Student: The target is the PIN toxin from Leptospira: MKFFIDAQLPRSLVELFKKKKIEALHVEDLPNGNKTSDSEIVKYCDSNQYILVTKDFDFLDSFLLRKNPARLLIITTGNIKNRELLMLFDQFLSIIVEEFNHENWIEISNEGLIIHSDK

The starting binder is a nanobody: QVQLQESGGGLVQPGSSLRLSCAASGFTISFRFAAWVRQAPGKGPEWVSSIYLYTGGTWYATSVKGRFSISRDNPSKTLYLQMNSLRPEDSAVYYCARSRSFFLEGYYEYRGQGTQVTVSS

Folding the sequences together gives this model.
């Protein structure tokens, strides 16, 4: 299971995923880095079976309207310190990995972890 | 069709222990989180503890961490709360709840009728 981390999120998330033995890529690792277009990010994620991790509601709109990216982890906490964001991921990442075996849309909010389902 | 029934409450002295139980039926596999929530008179509901039923990961409110232990028995569809070192401020109606998501707040759409815990000398 592989995660793609968008430009608005810190590279230190890649290190946290690595410590938990979960593959992750930051958009800066692509040839165009942070200049990579939204459509290119979605295509890359779906072609290579990455779960897109983002704060950007444009990706949520695309997921809801066009079903791409195929799997989305959306972060709706607003502006929080990187330390606090890392603590949330440290707390929830094992559950997030388990739930993405059968769900496509998960949200990390200030109120908790939201598992979205059409069922 | 979804049913939750709490039991095991009572009147006890400070420092005592109680074990609450919750029998559950009618939930689909998508309801993989279970929780205990409590509500004291004149207060809003307070989240106490949660468990991820699939793998058994647990979470506790700061006010109960180290004193309370949440557990489950998946074959019998039963949720437990072991409450040790009880204090007067733990007095409340305790509800079990199920959800598809993990919430740190006290509101849950699916909860039982509750069981009263009173800690008093």
């Amino acid at each position: 299971m592989k995660f793609f981390i968008d430009a608005q999120l810190p590279r230190s998330l890649v290190e946290l995923f690595k410590k938990k033995k979960i593959e992750a890529l930051h958009v800066e690792d692509l040839p165009n880095g942070n200049k990579t277009s939204d459509s290119e990010i979605v295509k890359y994620c779906d072609s290579n079976q990455y779960i897109l991790v983002t704060k950007d509601f444009d990706f949520l709109d695309s997921f809801l309207l066009r079903k791409n990216p195929a799997r989305l982890l959306i972060i709706t906490t607003g502006n929080i310190k990187n330390r606090e964001l890392l603590m949330l991921f440290d707390q929830f990442l094992s559950i997030i990995v388990e739930e993405f075996n059968h769900e496509n849309w998960i949200e990390i909010s200030n109120e908790g972890l939201i598992i979205h389902s059409d069922k | 069709q979804v049913q939750l029934q709490e039991s095991g409450g009572g009147l006890v002295q400070p420092g005592s222990s109680l074990r609450l139980s919750c029998a559950a039926s009618g939930f689909t596999i998508s309801f993989r989180f279970a929780a205990w929530v409590r509500q004291a008179p004149g207060k809003g509901p307070e989240w106490v503890s949660s468990i991820y039923l699939y793998t058994g990961g647990t979470w506790y409110a700061t006010s109960v961490k180290g004193r309370f232990s949440i557990s489950r028995d998946n074959p019998s569809k039963t949720l437990y709360l072991q409450m040790n070192s009880l204090r007067p401020e733990d007095s409340a109606v305790y509800y079990c709840a199920r959800s598809r998501s993990f919430f740190l707040e006290g509101y849950y759409e699916y909860r039982g009728q509750g069981t009263q815990v009173t800690v008093s000398s």

Where do they meet?

Tutor: The nanobody's CDR1 and CDR2 loops cover a target helix bearing hydrophobic I95 and acidic E98 and E99. CDR3 reaches target F92 and hydrogen-bonds to the backbone of target E111, L113 and I115. Numbering is sequential along each chain, not by an antibody scheme. All structures and binding effects here are computed, not measured.

Student: Round one is Y to K at position 54, in CDR2, where tyrosine rests against target E98. What happens?

Tutor: Computed binding goes up sharply. Lysine keeps the contact and adds a salt bridge to E98, so complementary charge is the likely reason. Binder R100 also engages target E103 and I115. This becomes the parent sequence, on which substitutions are made until something improves on it.

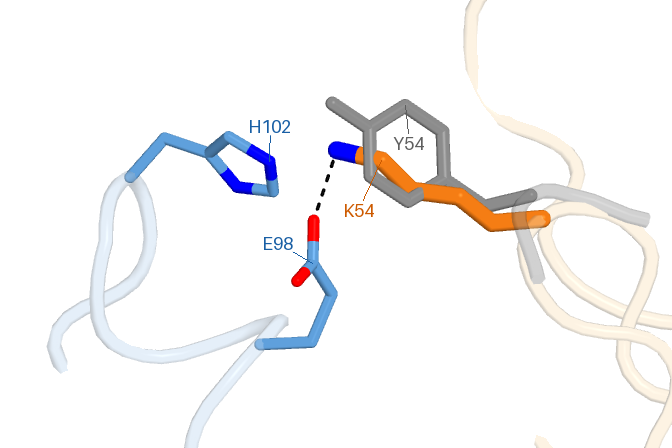
Y to K at position 54, with the old side chain gray, the new one orange, and target E98 and H102 blue. Here and below, any dashes link polar atoms that lie close in one sampled model; the discussion ignores those that don't recur across predictions.

Student: What about S to N at position 101? This CDR3 serine touches target I114 and hydrogen-bonds to the I115 backbone.

Tutor: Computed binding holds about steady, and the parent sequence stays. Asparagine makes the same contacts, suggesting that either small polar residue serves, although binder R100 loses its new ones.

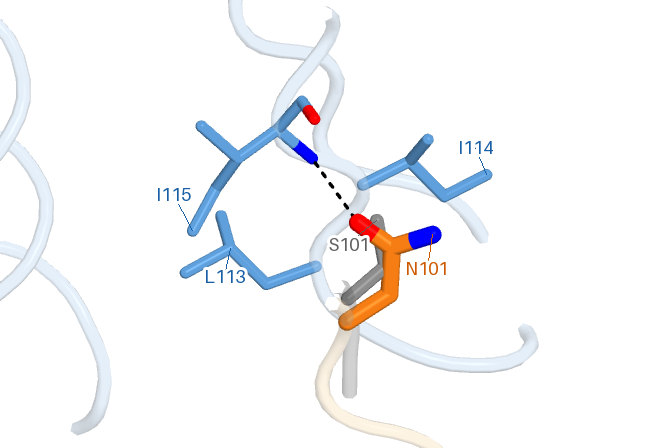
S to N at position 101, beside target L113, I114 and I115.

Student: And S to G at position 30, a CDR1 residue with no stable target contact?

Tutor: That is expected to be a weaker binder. Glycine makes no contact either, but may loosen the loop. Binder R100 lets go again, though that came without a net cost in the previous round.

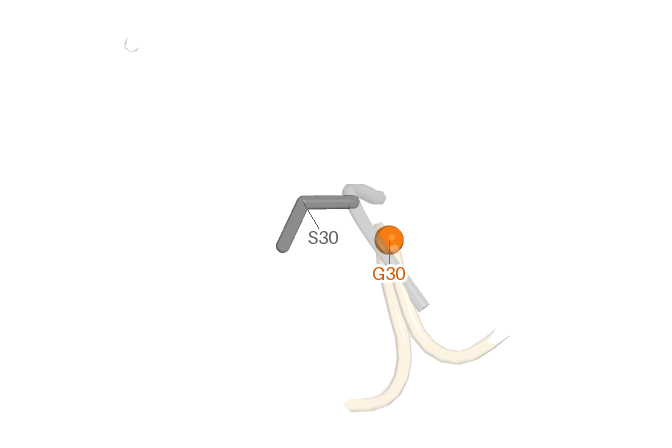
S to G at position 30, with no target residue close enough to draw.

Student: The next round combines Y to Q at position 52, W to L at 59, R to V at 100 and F to T at 102. Binder Y52 and W59 meet the helix around target I95, R100 reaches target E103 and I115 through S117, and F102 meets target F92 and L113.

Tutor: Computed binding goes down steeply, and the variant cannot be placed reliably on the target. Losing three aromatic side chains and a salt bridge probably removes too much, but no single substitution can be blamed.

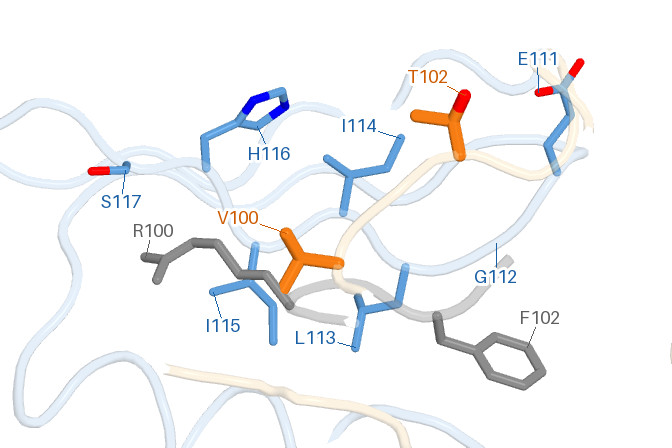
R to V at position 100 and F to T at 102, overlaid on the parent sequence's pose beside target E111 through S117.

Student: What of F to Y at position 102 alone? Phenylalanine lies against target F92 and shares a backbone hydrogen bond with L113.

Tutor: Computed binding goes down. Tyrosine preserves both contacts, while binder R100 loses its hold on target E103 and I115. Perhaps the added hydroxyl is poorly accommodated beside hydrophobic F92.

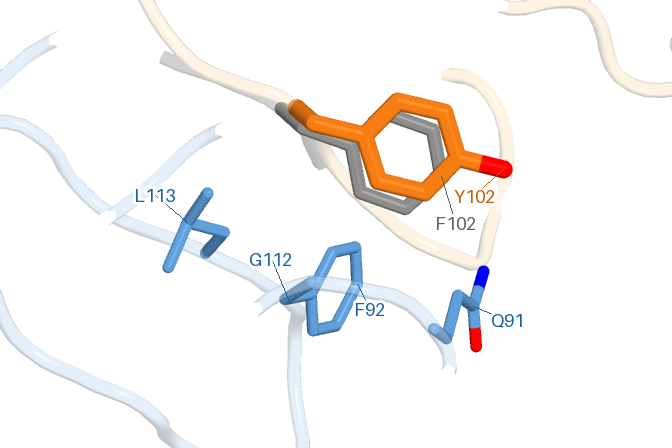
F to Y at position 102, near target Q91, F92 and L113.

Student: Next is L to W at position 104, in CDR3. Leucine makes only a backbone hydrogen bond with target E111.

Tutor: This is expected to be a much stronger binder, and it becomes the parent sequence. Tryptophan retains the bond and settles against target Q91, F92 and E111. Its broad ring probably covers surface that leucine leaves exposed.

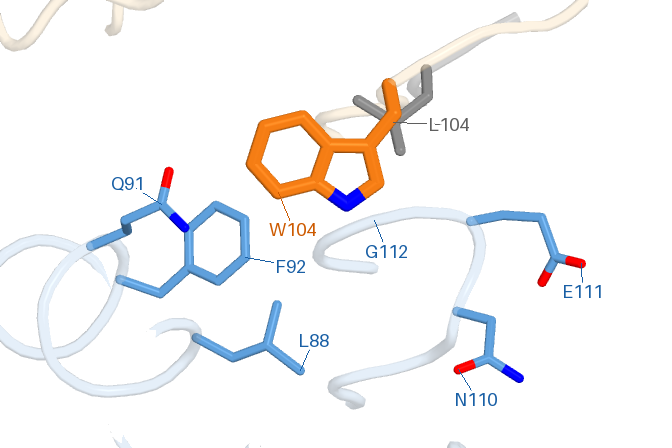
L to W at position 104, near target Q91, F92 and E111.

Student: How about F to P at position 103, where the binder's ring leans on target E111?

Tutor: Computed binding goes down. Proline only grazes target E111 and G112. Binder W104 gains contacts, but W59 and R100 lose polar ones. Removing the ring and constraining the backbone may shift the loop unfavorably.

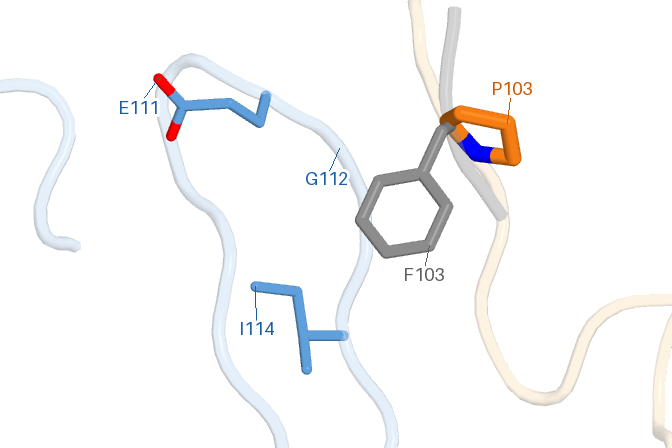
F to P at position 103, beside target E111, G112 and I114.

Student: And Y to D at position 52? This CDR2 tyrosine spans target I95, E98 and E99, and hydrogen-bonds to E99.

Tutor: A weaker binder is expected. Aspartate scarcely reaches I95, and binder R32 trades its salt bridge with target E103 for one with E98. The likely costs are lost ring contact and negative charge facing an acidic helix.

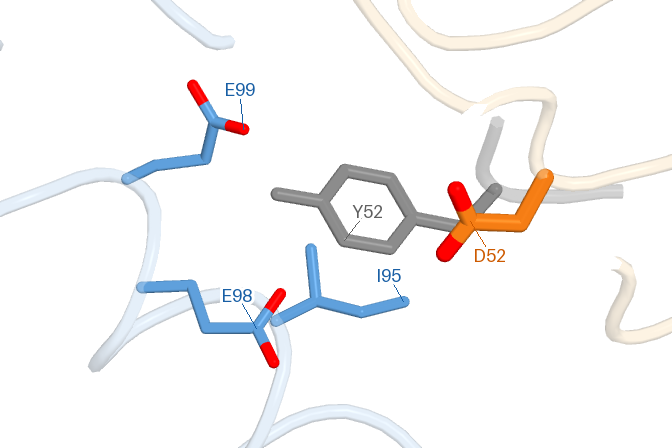
Y to D at position 52, facing target I95, E98 and E99.

Student: What does S to V at position 101 do, given serine's contacts with target I114 and the I115 backbone?

Tutor: Computed binding goes down a long way. Valine still touches I114, but its side chain cannot hydrogen-bond to I115, and binder R100 loses contacts too. Since asparagine keeps that bond and is tolerated, the missing bond is a plausible cause.

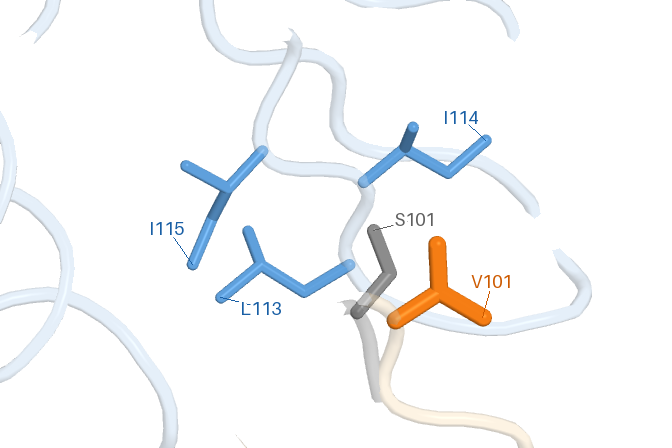
S to V at position 101, beside target L113, I114 and I115.

Student: Then comes Y to E at position 52, again replacing the ring that spans target I95, E98 and E99.

Tutor: It is expected to be a far weaker binder, with no dependable bound arrangement to inspect. As with aspartate, ring loss and charge repulsion are reasonable suspects.

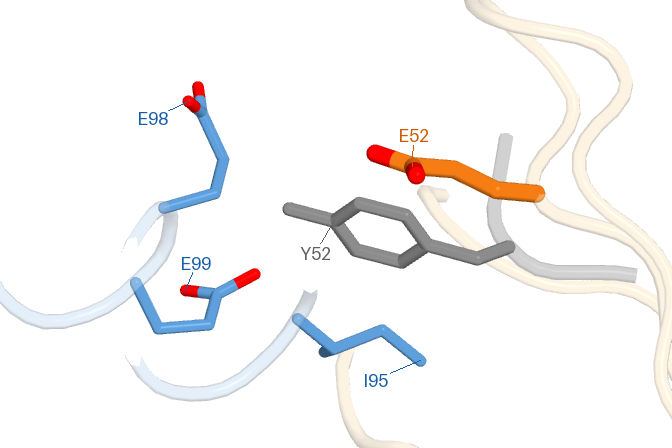
Y to E at position 52, with target I95, E98 and E99.

Student: This round has I to P at position 29, S to D at 30, G to V at 57 and S to N at 101. Of the old residues, only S101 has steady contacts, with target I114 and I115.

Tutor: Computed binding goes up, and all four enter the parent sequence. In CDR2, V57 now meets target I95, while binder N101 preserves serine's contacts. Binder P29 makes no steady contact, D30 sits near the like-charged target E103, and binder W59 loses its hydrogen bond to target Q91. The added hydrophobic contact may outweigh those costs, but no round isolates it.

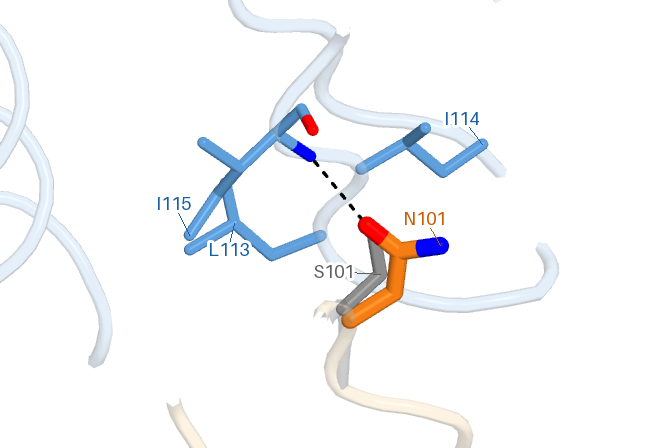
S to N at position 101, alongside target L113, I114 and I115.

Student: What about E to N at position 105, a CDR3 residue without a lasting target contact?

Tutor: A stronger binder is expected, so N105 joins the parent sequence. It makes no lasting contact either, though binder W59 now rests against target Q91. Shedding negative charge near an acidic site might help, but direct contacts do not explain the gain.

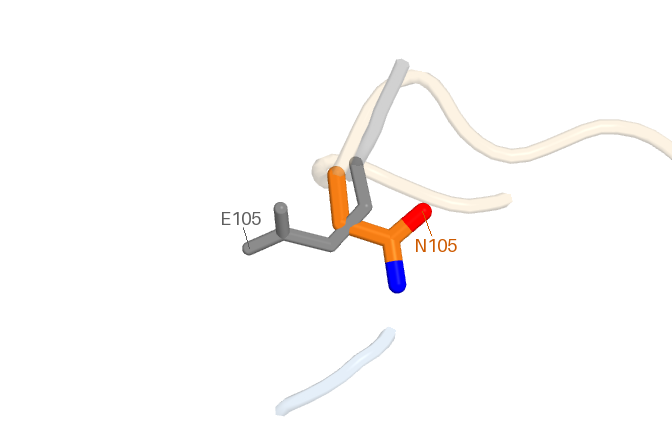
E to N at position 105, with no target residue near enough to show.

Student: And W to R at position 59? That CDR2 tryptophan covers target Q91, F92 and I95.

Tutor: Here computed binding goes down. Arginine hydrogen-bonds to Q91 and still touches F92, but both it and binder V57 lose I95. New polar bonds apparently do not repay the lost hydrophobic cover.

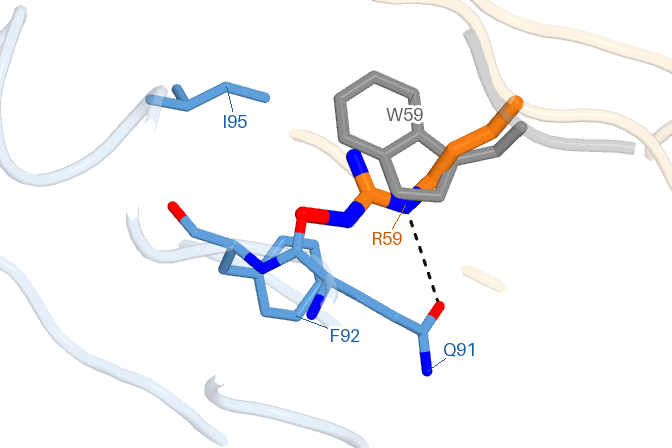
W to R at position 59, against target Q91, F92 and I95.

Student: Now take F to L at position 31, V to T at 57, W to P at 104 and Y to F at 108. Binder V57 touches target I95, and W104 meets target Q91, F92 and E111; the others have no steady partner.

Tutor: Computed binding goes down heavily. T57 and P104 only brush target I95 and E111 respectively, and the other two remain uninvolved. Proline lacks both tryptophan's broad surface and a backbone NH, so it is a likely contributor, though the effects cannot be separated.

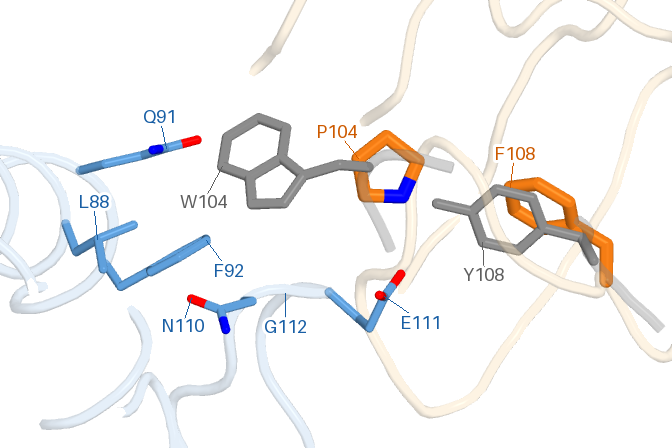
W to P at position 104 and Y to F at 108, with target Q91, F92 and E111.

Student: Another round makes N to D at position 101, N to D at 105, Y to G at 107 and Y to F at 108. Among these, only N101 consistently touches the target, at I114 and I115.

Tutor: The result is expected to be a weaker binder. D101 keeps those contacts and the others gain none, while binder R100 loses its bonds to target E103 and I115. Extra negative charge or a looser CDR3 could be responsible.

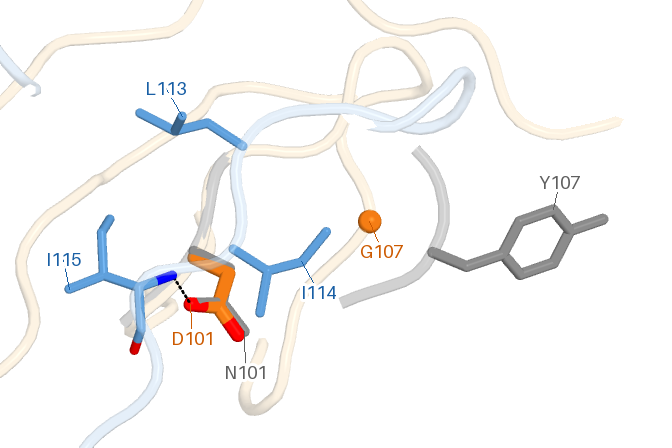
N to D at position 101 and Y to G at 107, with target L113, I114 and I115.

Student: What follows from K to D at position 54, where lysine forms a salt bridge with target E98?

Tutor: Computed binding goes down. Aspartate still touches E98, but puts negative charge beside it and E99, and binder V57 slips off target I95. Together with round one, this suggests a preference for positive charge here.

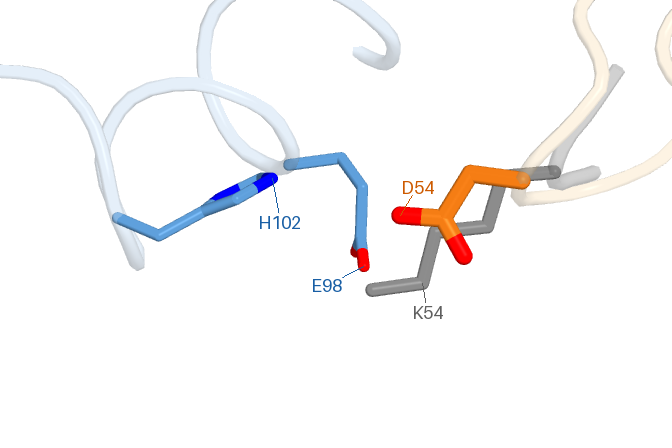
K to D at position 54, near target E98 and H102.

Student: Consider R to Q at position 32, V to Y at 57, R to S at 100 and F to V at 102. Both arginines pair with target E103, and R32 also with E99. V57 meets target I95, and F102 meets target F92 and L113.

Tutor: A much weaker binder is expected, and no trustworthy complex emerges. Losing both positive charges could matter, as could the altered hydrophobic shapes.

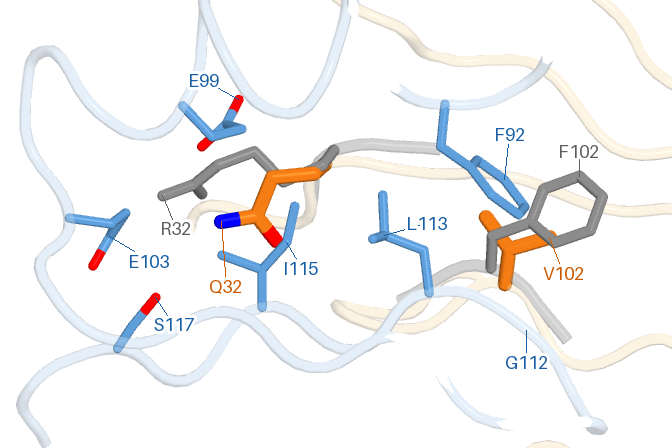
F to V at position 102 and R to Q at 32, with target F92, E99, E103 and L113.

Student: And F to Y at position 33, R to P at 100, N to G at 101 and W to S at 104? In CDR1, F33 touches target I95 and I115. Binder R100 and N101 bond to the target strand at I115, and W104 covers target Q91, F92 and E111.

Tutor: Computed binding goes down drastically, leaving the binding geometry uncertain. Several anchoring side chains disappear together, probably disrupting CDR3's fit, but their individual shares are unknown.

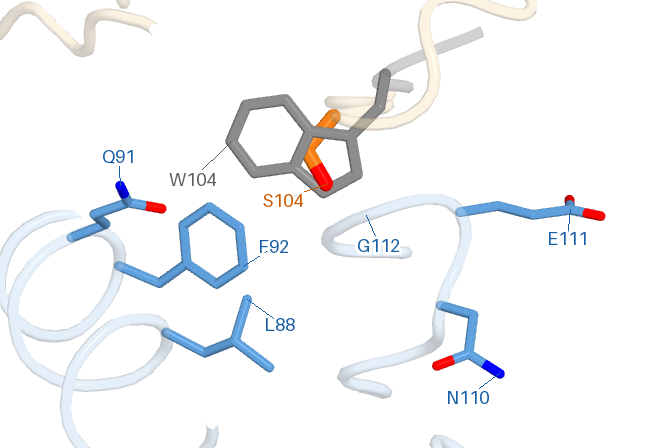
W to S at position 104, with target Q91, F92 and E111.

Student: Which design comes out best overall?

Tutor: The current parent sequence, carrying P29, D30, K54, V57, N101, W104 and N105. Its interface is confidently predicted, and it is expected to be a much stronger binder than the starting design: QVQLQESGGGLVQPGSSLRLSCAASGFTPDFRFAAWVRQAPGKGPEWVSSIYLKTGVTWYATSVKGRFSISRDNPSKTLYLQMNSLRPEDSAVYYCARSRNFFWNGYYEYRGQGTQVTVSS

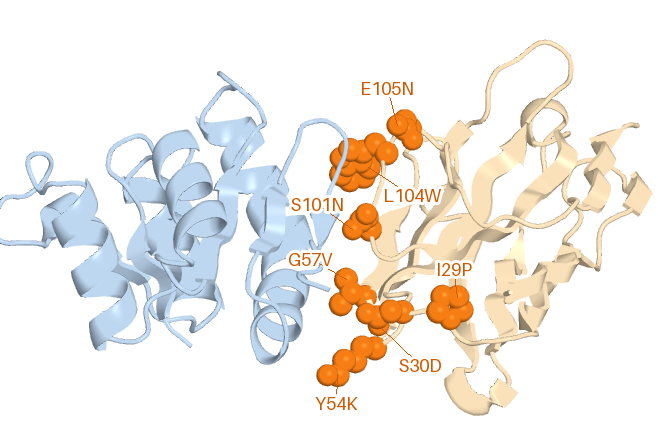
The final complex, with the target pale blue, the binder pale orange, and side chains that differ from the start as orange spheres.

Student: So what does this target want from a binder?

Tutor: The predictions favor positive charge facing target E98, E99 and E103. Binder K54 is the clearest case; R32 and R100 also form salt bridges, but are changed only in combinations.

Around target F92 and I95, they favor broad aromatic side chains: binder Y52, W59, F102 and W104, with F33 and V57 adding contact. Along the target strand, they favor a small hydrogen-bonding residue at binder position 101, serine or asparagine, and intact backbone bonds from 102 and 104.

They disfavor acids at binder positions 52 and 54, arginine at 59, valine at 101, tyrosine at 102, glycine at 30, and proline in the contacting stretch of CDR3.